User: How can a binder grip a surface where greasy side chains lie right beside a run of acidic ones? The target is a DUF6894 family protein from an unclassified Bradyrhizobium, possibly a single domain of it, and the binder is a nanobody.

Target: MPRYVFRIRQGTYSSDVHVDLADHDAAWHEGAKVCSDLIRDVVEDLKDSPEWRLEVSDEADEPLYLFRLTAETFKKE

Starting nanobody: QVQLVESGGGLVQAGDSLRLSCAASGRKIKIHAIAWFRQAPGKEREFVAAIRWYFTGEYYADSVRGRFTISKDNAKNTVNLRMNSLKSEDTAIYYCAAMLNSDSDDFYDESEYDYWGQGTQVTVSS

The two are predicted to dock like this:
């Protein structure tokens, strides 16, 4: 089973997770599932660290997908 | 901070089923995996099962594989351990634990777990 690397980045936080999945389409769906599940929890951090990223690569370290969740505060003028 | 609370322990007969729950609260975004460990009287604490919090992955000790099922309920923020075909050897205090280190693949190693619940007693009589 091919191994994929899921790289989480938020502010100074950095984490690499390895997952064995059938193919690139399974890797996309895994990334989407992670994003869907984490949204409920990430709100606690997005105001102070306004970008969360999930980068998906294959075992040759070729980039496949980037999932990004951002929050932006509009300044008053 | 992550807080874990176990429930569902009790006294059952051999061959029965029981369901344990581990409720997680606090900074859940930092959780990589939740595991169940157990400790029988006079024995060292041993790994039972683990599940990744956001990513796919379920892991079992050989002694429980095929009898126990670990699962996550996203709506309740709980991890459940369904224990079927219980044996007297399953008698123990069951602890729920949280791993924050997502670089670790050592789900069996209790030293990789940062937060622990208080434990719940499971007693299986003949």
């Amino acid at each position: 089973m091919p191994r994929y690397v899921f790289r989480i980045r938020q502010g100074t936080y950095s984490s690499d997770v390895h997952v064995d999945l059938a193919d690139h389409d399974a890797a996309w769906h895994e990334g989407a599932k992670v994003c869907s599940d984490l949204i409920r929890d990430v709100v606690e951090d997005l105001k102070d660290s306004p970008e969360w990223r999930l980068e998906v690569s294959d075992e040759a370290d070729e980039p496949l997908y980037l999932f990004r969740l951002t929050a932006e505060t509009f300044k008053k003028e | 901070q992550v807080q874990l609370v176990e429930s569902g322990g009790g006294l059952v007969q051999a061959g029965d089923s029981l369901r344990l729950s581990c409720a997680a609260s606090g900074r859940k975004i930092k959780i990589h995996a939740i595991a169940w460990f157990r400790q029988a009287p006079g024995k060292e604490r041993e790994f039972v099962a683990a599940i990744r919090w956001y990513f796919t992955g379920e892991y079992y000790a050989d002694s429980v594989r095929g009898r126990f099922t670990i699962s996550k309920d996203n709506a309740k923020n709980t991890v459940n351990l369904r224990m079927n075909s219980l044996k007297s050897e399953d008698t123990a205090i069951y602890y729920c634990a949280a791993m924050l280190n997502s670089d670790s693949d050592d789900f069996y190693d209790e030293s990789e777990y940062d937060y622990w619940g208080q434990g719940t007693q499971v007693t299986v009589s003949s």

Model: It has to cover the nonpolar surface while leaving the charges with partners or with water. The structures and binding effects here are computed, not measured, and may be mistaken. Numbering is sequential along each chain, with no antibody scheme.

Binder R27, K28 and I29 in CDR1 meet the target's helical surface around D41 and D45. In CDR2, Y54 and T56 also face helical residues, while F55 lies between the target's V34 and its strands. CDR3 reaches the strands through S102 and D103.

User: What does Y54Q/T56I do to the nanobody?

Model: Predicted affinity is far lower than for the start. Y54 lies against target V34, D37 and L38 and hydrogen-bonds to D41, while T56 hydrogen-bonds to target E30. The mutant has no reliable modelled placement, so it is only an inference that losing the ring or the hydroxyls is responsible.

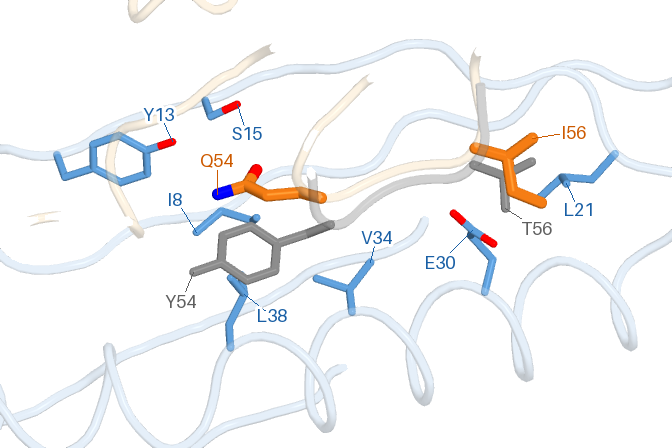
Y54Q/T56I near target E30, V34 and L38, with old side chains gray, new ones orange and target residues blue. Throughout, dashed lines are the polar contacts of just the one model drawn; a bond that most other predictions lack is treated as absent in the text.

User: And I29H/F55V?

Model: This mutant ranks far worse than the start. I29 touches target L38, D41 and V42, and F55 nestles among target F6, I8, V17, V19 and V34. The new contacts are uncertain, but valine may underfill that hydrophobic patch, and histidine adds polarity where isoleucine has none.

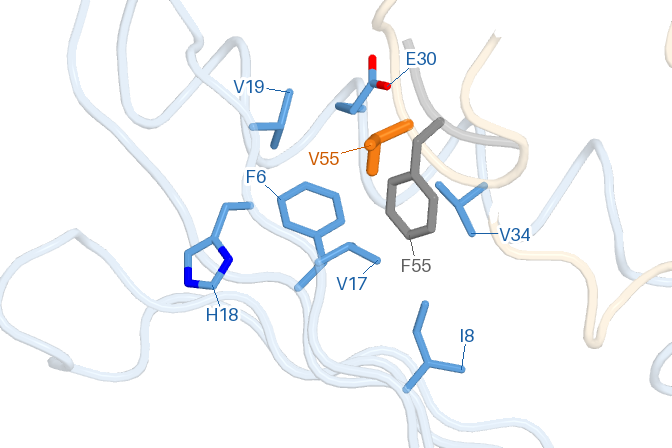
F55V among target F6, I8, V17, V19 and V34.

User: What about L100G/S111E?

Model: Computed binding goes up, making this the best design so far. Neither CDR3 position keeps in touch with the target before or after, and binder K28 loses its salt bridge to target D41. The contacts do not explain the gain.

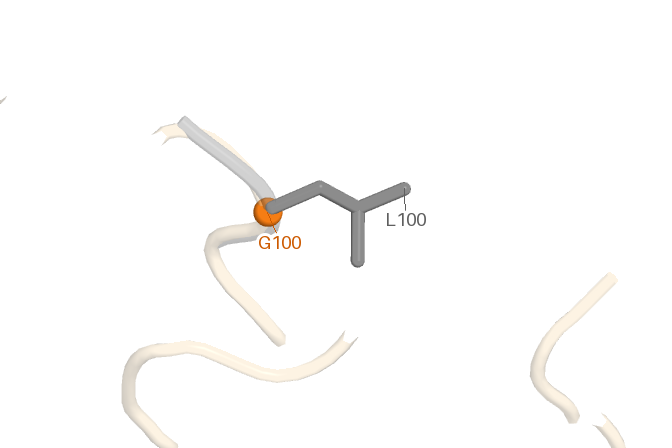
L100G, with no target residue near enough to draw.

User: Building on that, K28H/Y54R?

Model: It is predicted to bind far worse. K28 rests on target D41, whereas H28 only grazes D45. R54 forms a salt bridge with target D41 but lacks tyrosine's backbone hydrogen bond to K33. Binder K30 gains contact with target Y13, while I29 leaves target L38. Pairing a charge seems insufficient to offset the losses.

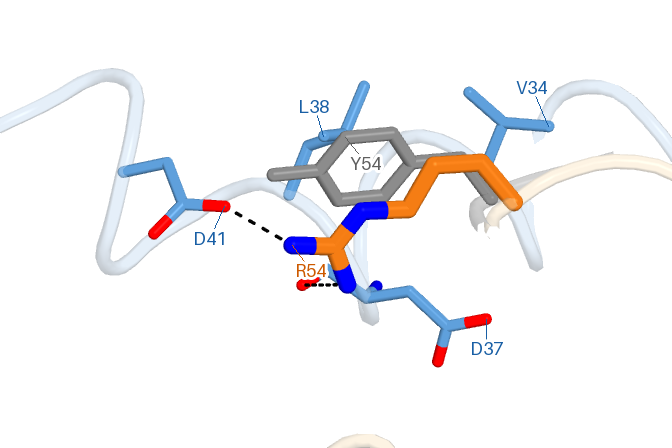
Y54R beside target V34, D37, L38 and D41.

User: How does Y54R/T56A fare?

Model: Computed binding drops steeply, and no dependable arrangement emerges. Arginine replaces the ring lying on target D37 and L38, and alanine has no hydroxyl to offer target E30. Either change could be to blame.

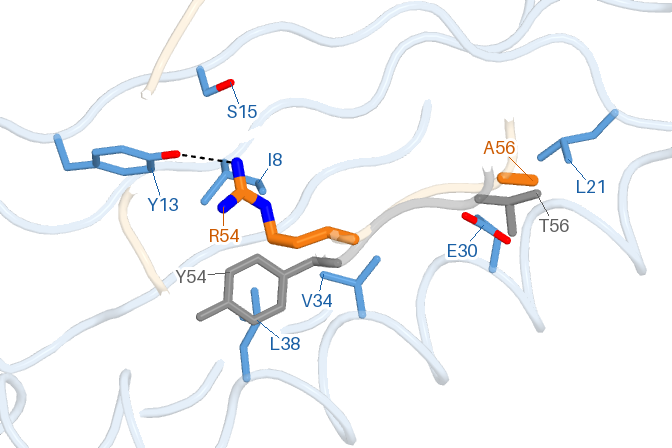
Y54R/T56A near target E30, V34 and L38.

User: F55E/S102K?

Model: It ranks far worse, with its placement uncertain. Putting a carboxylate into F55's hydrophobic patch would probably be costly, since the charge must shed water. Lysine also replaces the serine that hydrogen-bonds to target S15.

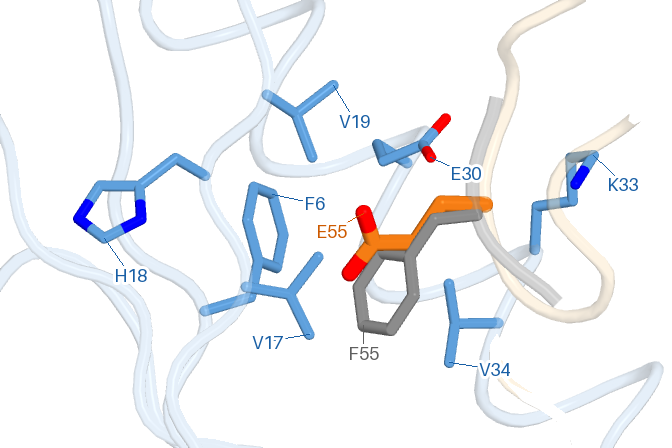
F55E laid onto the earlier design's pose, near target F6, V17, V19 and V34.

User: What happens with K28R/S102G?

Model: Predicted affinity is higher, and both changes join L100G/S111E. R28 keeps lysine's contact with target D41 and adds a salt bridge to it. G102 gives up the hydrogen bond to target S15 and merely skims the strands. The salt bridge is a plausible cause, though the two effects cannot be separated.

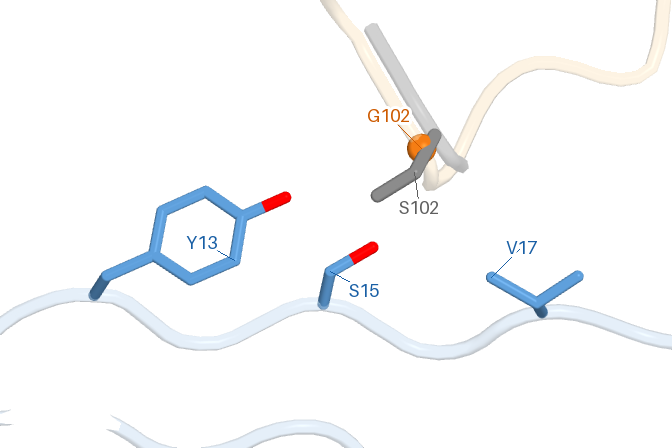
S102G beside target Y13, S15 and V17.

User: And Y54R/G102I?

Model: This ranks far worse than the best design so far. I102 gains contact with target I8, Y13 and V17, but R54, though paired with target D41, loses V34 and the backbone bond to K33. Binder H32 leaves target V17, and hydrogen bonds shift around binder T56 and D103. Y54R now accompanies large drops with different partners, suggesting that arginine is a poor substitute for the ring.

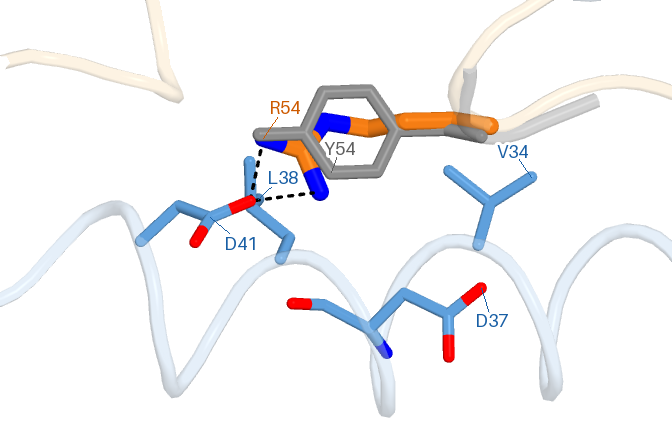
Y54R against target V34, D37, L38 and D41.

User: What does R27T/D103S do?

Model: Computed binding goes far down. T27 loses arginine's salt bridge to target D45, and nearby binder I29 comes away from target L38 and D41. S103 touches target S15 and removes a like charge near D16, but forfeits the hydrogen bond to D16's backbone. The lost contacts appear to outweigh any relief from repulsion.

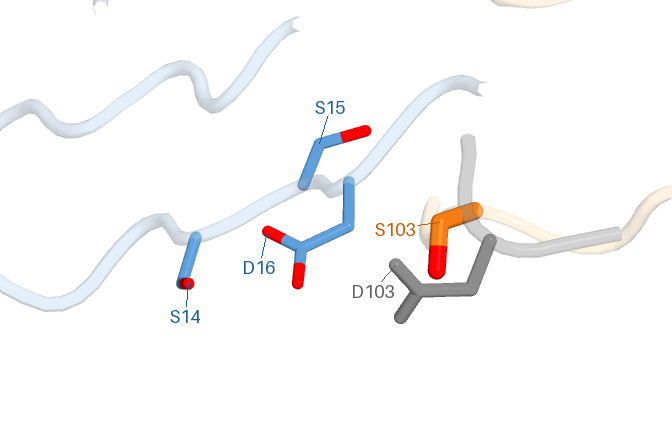
D103S beside target S14, S15 and D16.

User: How about K30N/G102Y?

Model: It is predicted to bind better and becomes the best design so far. Where glycine hardly reaches the strands, Y102 lies on target I8 and V17, extending coverage of the patch F55 occupies. Position 30 has no lasting contact either way. Binder N77 gains a hydrogen bond to target R40 and D103 meets target S15, while I29 leaves target V42. The added nonpolar burial probably helps, but K30N may contribute.

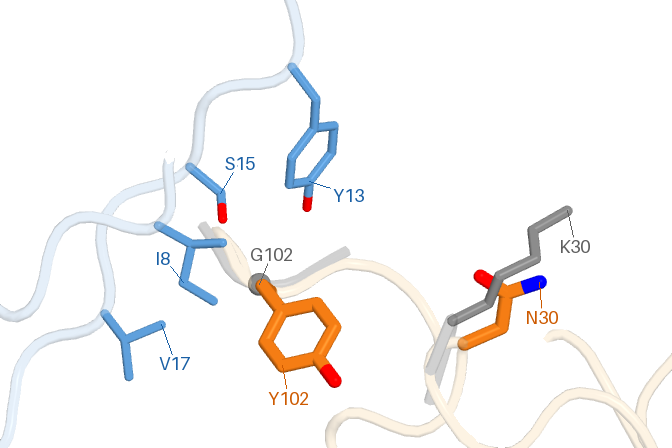
K30N/G102Y, shown with target I8, Y13, S15 and V17.

User: Y54F/D105S?

Model: Predicted affinity is lower. F54 keeps the packing on target D37 and L38 but cannot hydrogen-bond to D41 through its side chain. S105 loses a faint contact with target H18, and binder N74 and N77 lose their bonds to target R40. The missing tyrosine hydroxyl is a likely contributor.

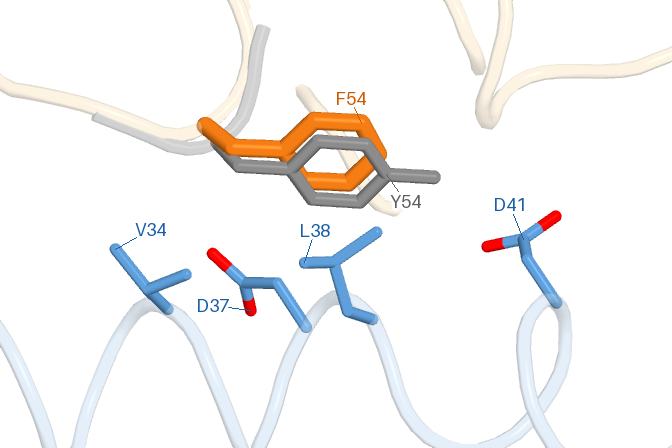
Y54F beside target V34, D37, L38 and D41.

User: What about R28E/F55Y?

Model: The mutant ranks far worse and cannot be placed with confidence. Glutamate would turn the salt bridge with target D41 into repulsion, and tyrosine would bring a hydroxyl into F55's nonpolar surroundings. Both are plausible penalties.

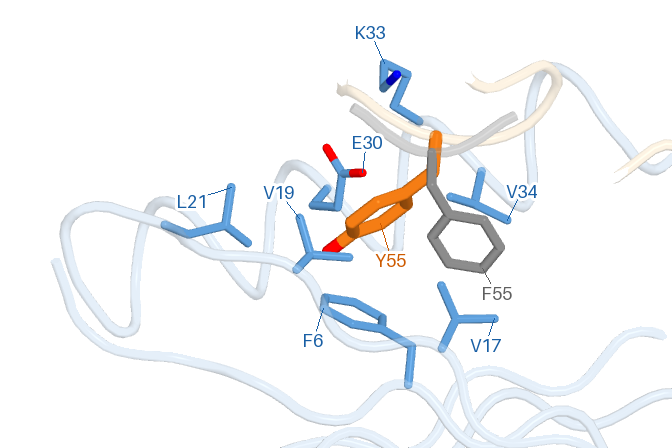
F55Y laid onto the earlier design's pose, near target F6, V17, V19 and V34.

User: And R28L/Y102S?

Model: Computed binding goes down. L28 touches target D41 but has no charge to pair with it. S102 hydrogen-bonds to target Y13 and S15 instead of covering I8 and V17. Those bonds apparently do not repay the combined loss of salt bridge and ring.

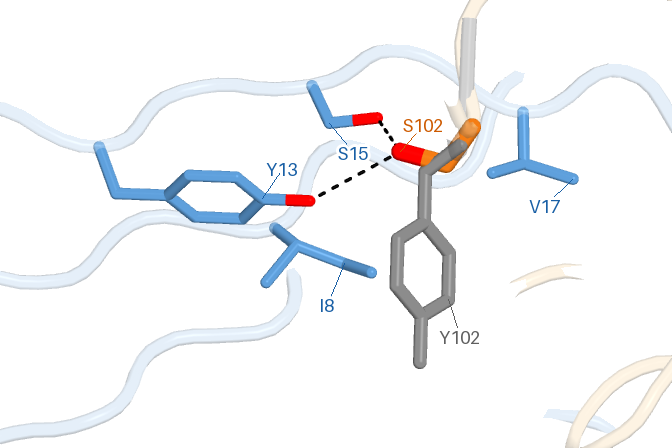
Y102S near target I8, Y13, S15 and V17.

User: How does R27K/F55M compare?

Model: It is predicted to bind far worse. K27 retains the salt bridge to target D45. M55 still reaches target F6, I8, V17 and V34 but misses V19 and L54. This suggests the patch needs phenylalanine's shape as well as its hydrophobicity, although a cost from R27K is not excluded.

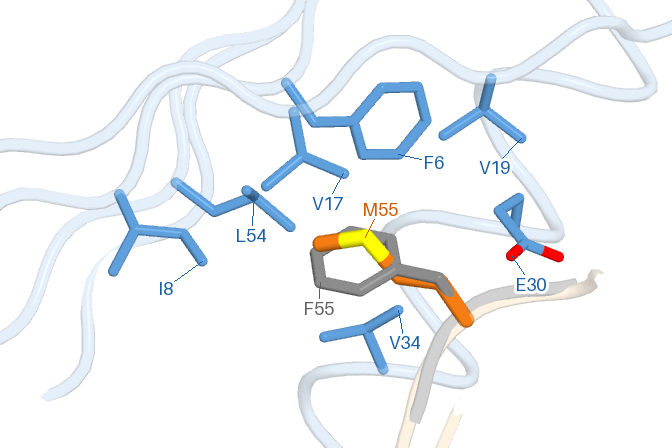
F55M among target F6, I8, V17, V19, V34 and L54.

User: Y54F/Y102F?

Model: This ranks worse. Both rings lose a hydroxyl, yet F102 still covers target I8 and V17, while F54 gains contact with target V34 and loses the hydrogen bond to D41. Together with the earlier Y54F mutant, that points toward the hydroxyl at 54.

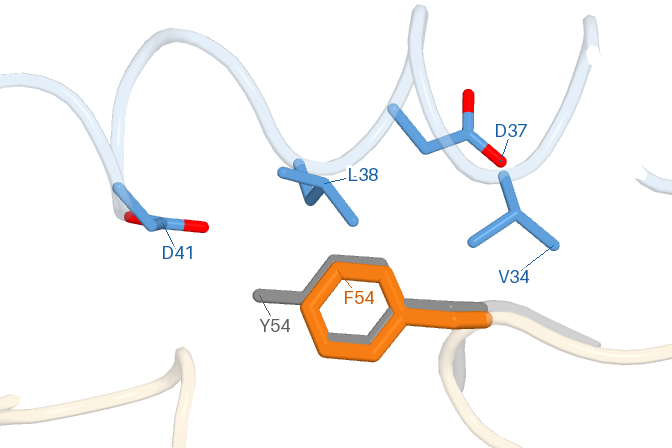
Y54F against target V34, D37, L38 and D41.

User: What does Y54H/Y102W do?

Model: Predicted affinity is lower. H54 hydrogen-bonds to target D37 in place of D41 and K33, and W102 keeps target I8 but trades V17 for L38. Binder R27 takes over R28's salt bridge to target D41, and binder N74 loses its bond to target D37. Rings of other sizes seem to shift the fit, though neither change is isolated.

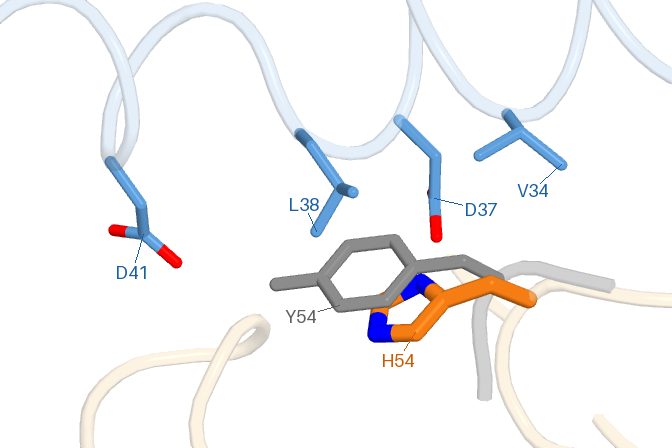
Y54H beside target V34, D37, L38 and D41.

User: Which design comes out best, and what does this target want?

Model: The best carries K28R/K30N/L100G/S102Y/S111E. It ranks far better than the start, and its interface is confidently predicted.

Final nanobody: QVQLVESGGGLVQAGDSLRLSCAASGRRINIHAIAWFRQAPGKEREFVAAIRWYFTGEYYADSVRGRFTISKDNAKNTVNLRMNSLKSEDTAIYYCAAMGNYDSDDFYDEEEYDYWGQGTQVTVSS

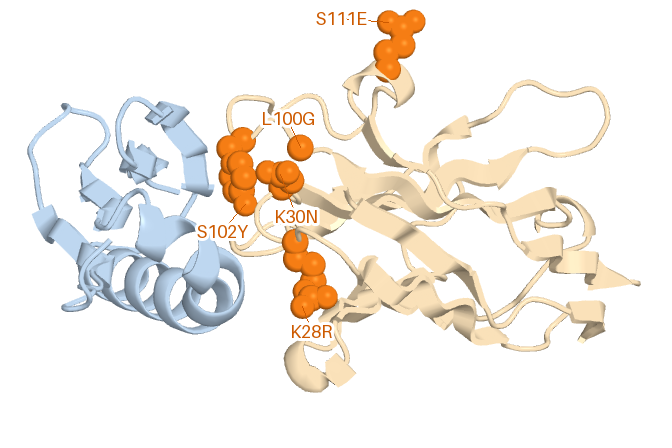
The whole final complex, with the target pale blue, the binder pale orange and side chains that differ from the start as orange spheres.

User: What should I carry into another design?

Model: Because the changes come in pairs, preferences at single positions are inferences. The predictions favor phenylalanine at binder position 55, filling the patch of target F6, I8, V17, V19, V34 and L54, and a ring such as tyrosine at 102 over I8 and V17. At 54 they favor tyrosine, which both lies against the helical surface and hydrogen-bonds to target D41.

Around that core, they favor arginines at 27 and 28 facing target D45 and D41, and keeping the hydrogen bonds from T56 to target E30 and from D103 to target D16's backbone. Framework N74 and N77 add bonds to target D37 and R40. The predictions argue against small, flexible or polar replacements at 55, arginine or a ring without the hydroxyl at 54, and removing or reversing the positive charges at 27 and 28.